The target is a putative anti-sigma-B factor antagonist from Legionella, possibly a single domain of it: MTDFVFEPAERMTFATVDADRKRLSSFYRSAAQQGSITINLEKVQHCDSAGLALLIEAKRLARQFNRTCKITGMSRQLAALAEFCRVSNLLAND

The starting binder is a nanobody: DVQLQESGGGLVQAGGSLRLSCAASGSVSSLDGMGWWRQAPGKEREFVARISNTGRTNLADSVKGRFTISIDSAENTLALQMNRLKPEDTAVYYCFAFGYDNYWGQGTQVTVSS

This is the structural model for those sequences.
């Protein structure tokens, strides 16, 4: 199985999170039953705590479906927000 | 809502080729990508291939090197080029789309005779 990549858009915030959650759920349901999942954040320029919650949800869904989930492309600003919110360990790869 | 219509299925000898098409209509701007699953009689539906709206592709290992997936962005038409077909490829092939929700076509039969 090949790696399945989810690429959120430029904004991942309170204003977008409801749509983002639906797209994430659809993405998981459309992927093969086995294989790795990558959440590629390279396009994300605006993220708030709602966006972080979405990423935590992505990790939880991967565990629920017995899949690996890797987050890539996290900016320094986003990493700082994750640390401020004390969720960096929940978003760590591995 | 998105509607999907498959075409191009049929009977072909082993080693032959077929090209499947899937036309998408409706709220197509809400889609993140499209793809193909297949289901042989008495078996579970199996992932075949998908392509995202950014051009990223995924193919099942069983079809890599033989199948190519593409999308014509002008008319929102998905294509699956199937080369060097084997009897094991015999199945109903379903177009699917993903984005805000998941959508499925009605399926088109591909039969590969030995």
């Amino acid at each position: 199985m090949t790696d399945f990549v989810f690429e959120p858009a430029e904004r991942m915030t309170f204003a977008t999170v409801d749509a983002d959650r639906k797209r994430l759920s659809s993405f998981y349901r459309s992927a093969a039953q086995q294989g790795s999942i990558t959440i590629n954040l390279e396009k994300v320029q605006h993220c708030d705590s709602a966006g972080l919650a979405l990423l935590i949800e992505a990790k939880r869904l991967a565990r629920q479906f017995n899949r690996t989930c890797k987050i890539t492309g996290m900016s320094r600003q986003l990493a700082a927000l994750a640390e401020f919110c004390r969720v960096s360990n929940l978003l760590a790869n591995d | 809502d998105v509607q999907l219509q498959e075409s191009g299925g049929g009977l072909v000898q082993a080693g032959g080729s077929l090209r499947l098409s899937c036309a998408a209509s409706g709220s197509v701007s809400s889609l993140d990508g499209m793809g193909w699953w297949r289901q042989a009689p008495g078996k579970e539906r199996e992932f075949v291939a998908r392509i995202s709206n950014t051009g990223r592709t995924n193919l099942a290992d069983s079809v890599k090197g033989r199948f190519t997936i593409s999308i014509d962005s002008a008319e929102n038409t998905l294509a699956l080029q199937m080369n060097r077909l084997k009897p094991e490829d015999t199945a109903v092939y379903y177009c699917f789309a993903f984005g805000y929700d998941n959508y499925w076509g009605q399926g088109t039969q591909v039969t590969v005779s030995s």

Residues are numbered sequentially along each chain, not by an antibody scheme. All structures and binding outcomes here come from computer prediction, and none has been measured in an experiment.

The site spans a target helix running through Ala19 to Ser30, the loop residues Ala31 and Ala32 after it, and the N-terminal stretch around the strand residues Phe4 and Val5. The binder's CDR3 lies along the helix, touching Ser26, Arg29 and Ser30, while Asp32 in its CDR1 forms a salt bridge with target Arg23. Its CDR2 and framework Phe47 meet the N-terminal stretch. Each candidate is made from the running best and compared with it.

What happens with Y100W, in CDR3? The candidate is expected to be a weaker binder and is dropped. The binder's Tyr100 only grazes target Lys22, Arg23 and Ser26, yet with tryptophan the complex cannot be modelled with confidence. The larger ring may fit poorly beside the helix, though such light contacts do not settle the cause.

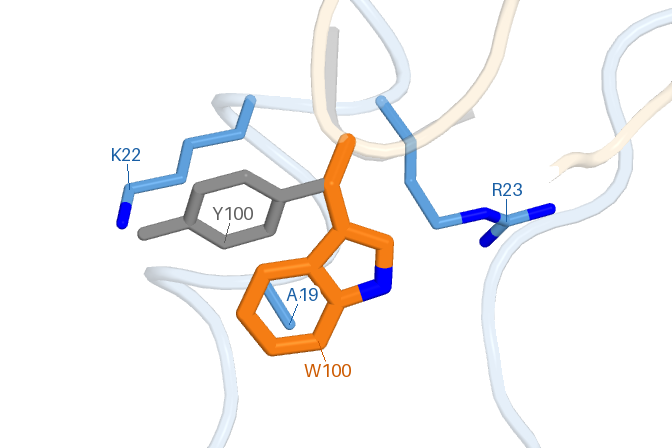
Y100W near target Ala19, Lys22 and Arg23, with the old side chain gray, the new one orange and target residues blue. Here and below, any dashes link polar atoms that lie close in one sampled model; the text counts only contacts that most of the models share.

How does S30W+G99Q fare? It is expected to bind about as well, so the starting design stays. Position 30, in the binder's CDR1, makes no lasting target contact as serine or tryptophan. In CDR3, Gln99 keeps the backbone hydrogen bond that Gly99 makes to target Ser26, and binder Tyr100 picks up target Ala19. Neither new side chain appears to find a partner.

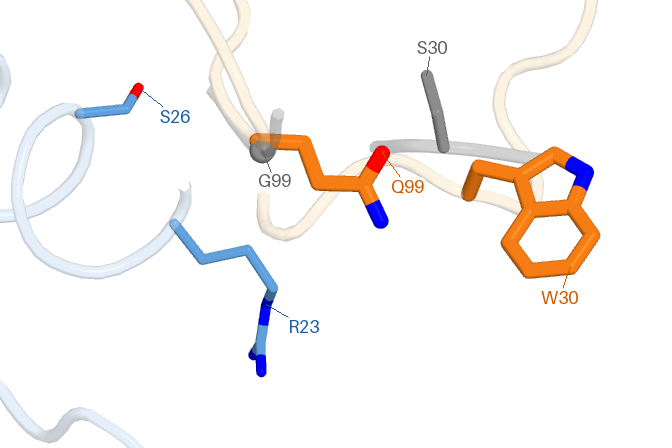
S30W+G99Q, shown with target Arg23 and Ser26.

What about G99P? A far weaker binder is expected, and the change is discarded. The binder's Gly99 hydrogen-bonds to target Ser26 through its backbone, whereas the proline version has no reliable placement on the target. Proline lacks a backbone NH and restricts the loop's shape, and either could disrupt this contact.

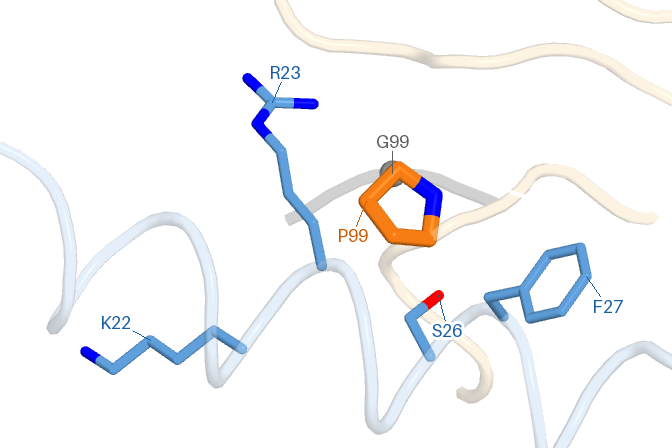
G99P laid onto the earlier design's pose, with target Lys22, Arg23, Ser26 and Phe27.

What does D101V do to CDR3? It is expected to make a weaker binder and is not kept. The binder's Asp101 forms a salt bridge with target Arg29 and a backbone hydrogen bond to Ser26. With valine, the model finds no convincing binding arrangement, plausibly because a neutral side chain cannot pair with the arginine's charge.

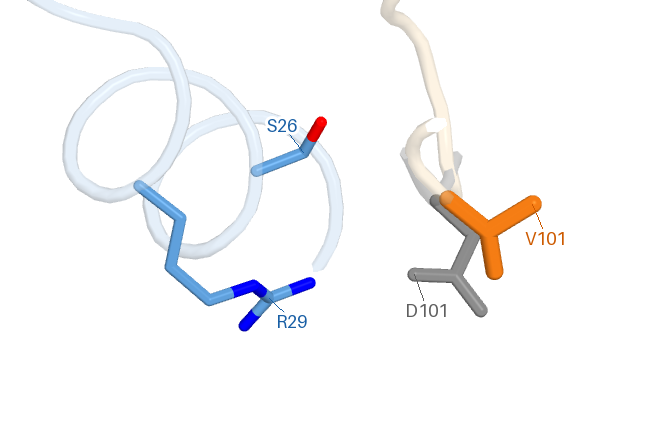
D101V beside target Ser26 and Arg29.

And N102V, one position along? This candidate is expected to be a stronger binder and becomes the running best. The binder's Asn102 hydrogen-bonds to target Ser26 and Arg29, while valine simply rests against both. Binder Arg50 gains contact with target Ala31, and Tyr100 with Ala19, although Asp101 loses its backbone bond to Ser26. A compact nonpolar group may suit this spot because it covers the helix without the cost of stripping water from an amide.

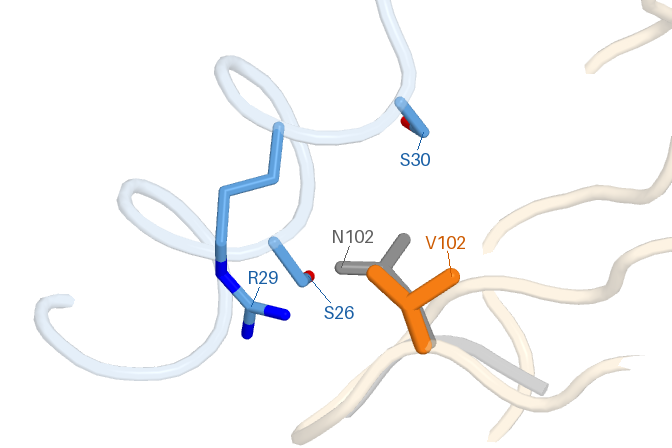
N102V with target Ser26, Arg29 and Ser30.

How does CDR2 respond to N58H? The expectation is a weaker binder, so asparagine stays. The binder's Asn58 lies against target Thr2 and Phe4 and hydrogen-bonds to the backbone of Asp3. Histidine still touches Phe4 but bonds to the backbone of Thr2 instead. The smaller amide seems better shaped to reach Asp3.

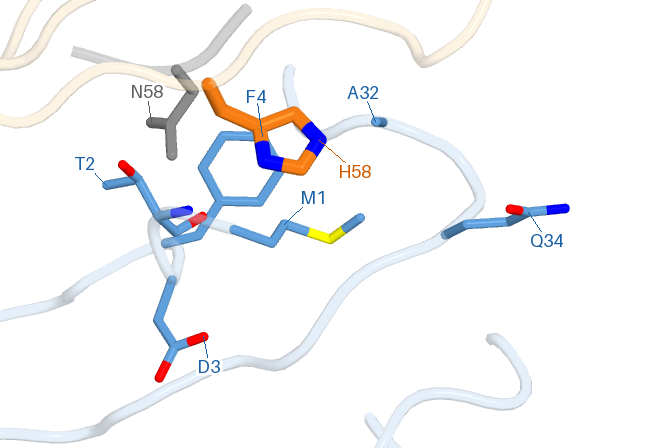
N58H among target Met1, Thr2, Asp3, Phe4, Ala32 and Gln34.

What comes of F98Y+V102R, both in CDR3? The pair is expected to give a far weaker binder and is set aside. Beforehand, binder Phe98 rests on target Ser30, and Val102 on Ser26 and Arg29. Afterwards, no dependable complex emerges. Placing an arginine beside target Arg29 could cause repulsion, but this candidate alone cannot separate the two changes.

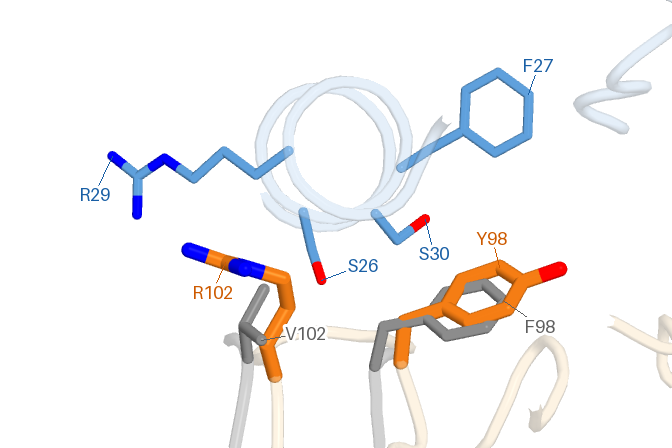
F98Y+V102R with target Ser26, Phe27, Arg29 and Ser30.

What about F96L+F98Y, in the same loop? A stronger binder is expected, and both changes join N102V in the running best. Like the phenylalanines they replace, binder Leu96 and Tyr98 sit against target Ser30. Binder Arg50 now presses on that serine too, and the backbone of Leu59 hydrogen-bonds to target Thr2. The pair may let the surfaces settle closer, though neither change can be credited alone. Since Tyr98 is accommodated here, Arg102 is the likelier cause of the previous result.

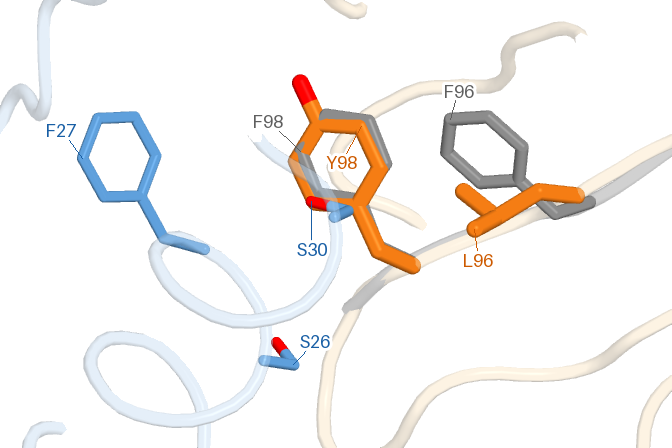
F96L+F98Y near target Ser26, Phe27 and Ser30.

What follows from R50T, in CDR2? This is expected to be a far weaker binder, and arginine remains. In the running best, binder Arg50 lies against target Phe4, Phe27, Ser30 and Ala31, hydrogen-bonding to the Ser30 side chain and the backbones of Phe27 and Ser30. With threonine, the binding mode becomes uncertain. It is probably too short to link the target's strand and helix as arginine does.

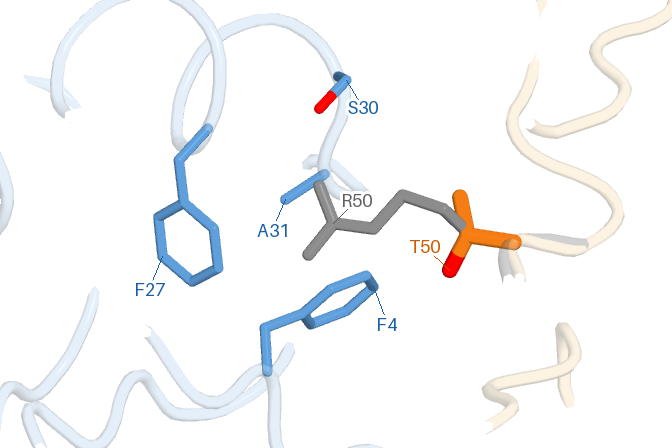
R50T laid onto the earlier design's pose, with target Phe4, Phe27, Ser30 and Ala31.

Where does D101W lead? It leads to what is expected to be a weaker binder, and goes no further. The binder's Trp101 leans on target Lys22, but the salt bridge to Arg29 is gone. Binder Tyr100 gains contacts with target Lys22 and Ser26 while leaving Arg23, and Arg50 loses its bond to the Ser30 backbone. Valine and tryptophan differ greatly in size, so their shared lack of negative charge is the likely problem.

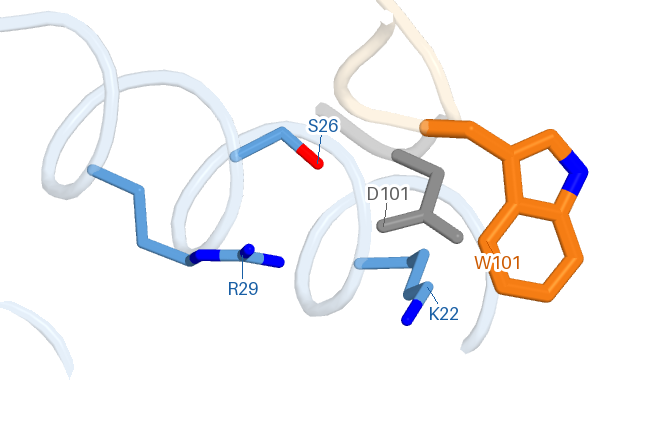
D101W with target Lys22, Ser26 and Arg29.

How does R50H compare? It is expected to be a weaker binder and is passed over. Of the target residues that binder Arg50 reaches, histidine retains only Phe4. The backbones of binder Tyr100 and Asp101 gain hydrogen bonds to target Ser26, while Leu59 loses its bond to Thr2. Those gains apparently cannot replace arginine's hold on the end of the helix.

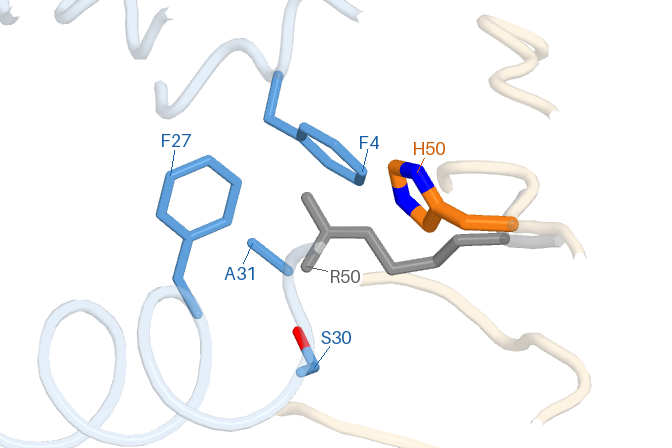
R50H with target Phe4, Phe27, Ser30 and Ala31.

What is the effect of R50Y+Y100S? The expected result is a far weaker binder, and neither change is retained. The pair removes both the binder's Arg50 network and the ring of Tyr100, which here touches target Ala19 and Arg23 and hydrogen-bonds to the latter. No trustworthy complex is predicted. Losing arginine could be enough, judging by the other changes at 50, so the serine's share is unknown.

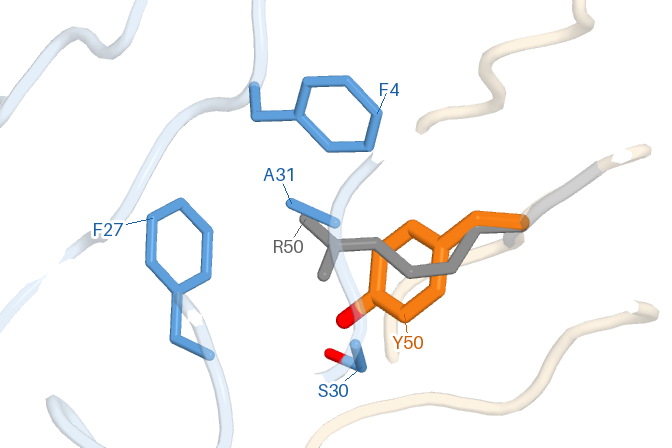
R50Y laid onto the earlier design's pose, with target Phe4, Phe27, Ser30 and Ala31.

What does G99I bring to CDR3? It is expected to yield a weaker binder, so glycine stays. The backbone bond from binder position 99 to target Ser26 survives, and Tyr100 gains contact with target Lys22. However, binder Leu96 leaves target Ser30, and Arg50 loses its bond to that residue's backbone. Glutamine was tolerated at 99 in an earlier pair, so the trouble may be isoleucine's branching next to the backbone more than its size.

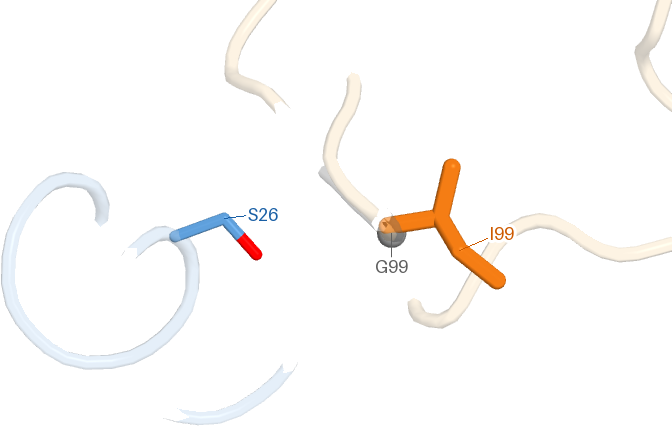
G99I beside target Ser26.

How does L96Y turn out? A weaker binder is expected, and leucine is kept. Binder Tyr96 still touches target Ser30 and adds a hydrogen bond to its backbone, while Asp61 gains one to the backbone of target Met1. But binder Arg50 loses contact with target Phe27 and its bond to the Ser30 backbone. The tyrosine may compete with arginine for the same spot, so a new hydrogen bond need not be a net gain.

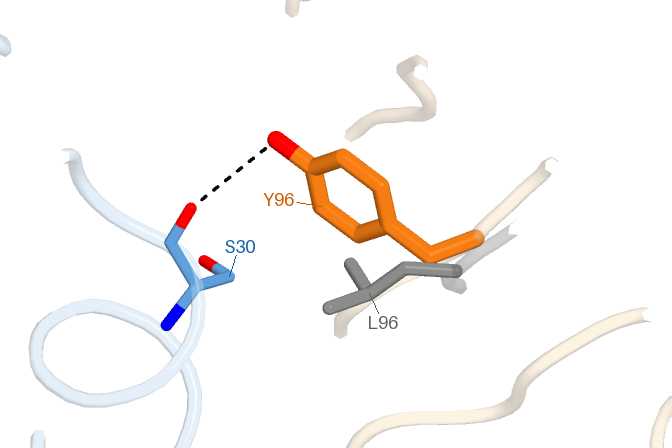
L96Y beside target Ser30.

What happens with T54R, in CDR2? Expected binding is essentially unchanged, and the running best stands. The binder's Thr54 just brushes target Glu7. Arginine forms a salt bridge with it, but also lies against the positively charged target Lys43, and binder Leu59 loses its bond to target Thr2. Attraction and repulsion may roughly cancel.

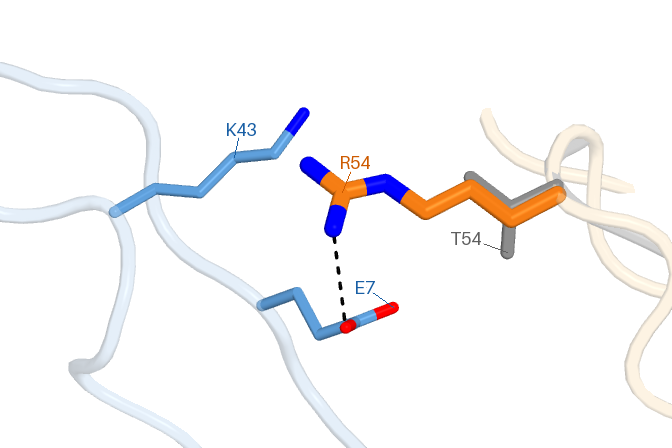
T54R with target Glu7 and Lys43.

And what of R56Y, in the same loop? This candidate is expected to be a stronger binder and takes over as the running best. The binder's Arg56 touches target Val5, whereas tyrosine covers both Val5 and Glu7. Binder Thr54 also settles against Glu7, and Asn58 trades its packing on target Thr2 for a hydrogen bond to that residue's backbone. Binder Arg50 and Leu59 lose their bonds to the target's Ser30 backbone and Thr2, respectively. A flat ring lying across the strand plausibly outweighs those losses.

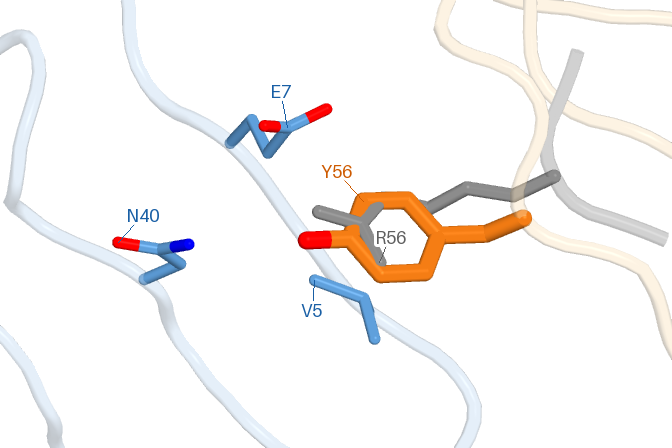
R56Y with target Val5, Glu7 and Asn40.

The best design overall carries R56Y+F96L+F98Y+N102V. It has a confidently modelled interface and is expected to be a far stronger binder than the starting nanobody.

Its sequence is: DVQLQESGGGLVQAGGSLRLSCAASGSVSSLDGMGWWRQAPGKEREFVARISNTGYTNLADSVKGRFTISIDSAENTLALQMNRLKPEDTAVYYCLAYGYDVYWGQGTQVTVSS

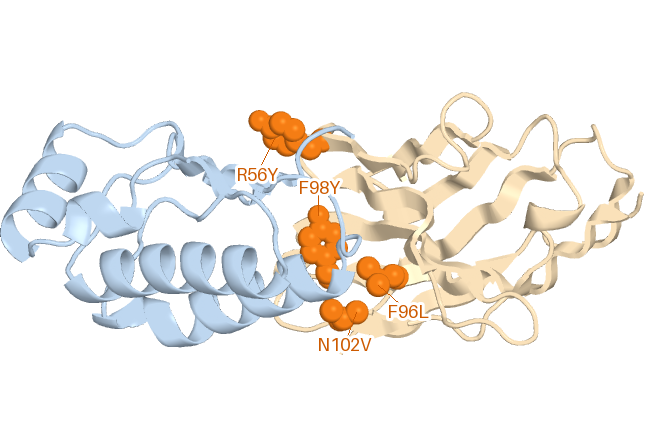
The whole final complex, with the target pale blue, the binder pale orange and side chains that differ from the start as orange spheres.

So what does this target want? The predictions favor a binder that holds its helix and N-terminal strand together, with Arg50 reaching from target Phe4 to Phe27, Ser30 and Ala31. Along the helix, they favor a negative charge at binder position 101 for target Arg29, a small nonpolar valine at 102, and Leu96 paired with Tyr98 around target Ser30. Binder Gly99 supplies a backbone bond to target Ser26, and Tyr100 covers Ala19 and Arg23.

Along the strand, the predictions favor an aromatic ring at binder position 56 over target Val5 and Glu7, and asparagine at 58 for the backbone of target Thr2 and Asp3. The binder's Asp32, paired with target Arg23, and Phe47, against target Phe4 and Ala32, persist but were never varied.

On the binder, the predictions argue against replacing Arg50, removing the charge at 101, or using proline or isoleucine at 99, tryptophan at 100, histidine at 58 and tyrosine at 96. Arginine at 102 is probably also best avoided, and a salt bridge to target Glu7 shows no predicted benefit when it brings a positive charge close to Lys43.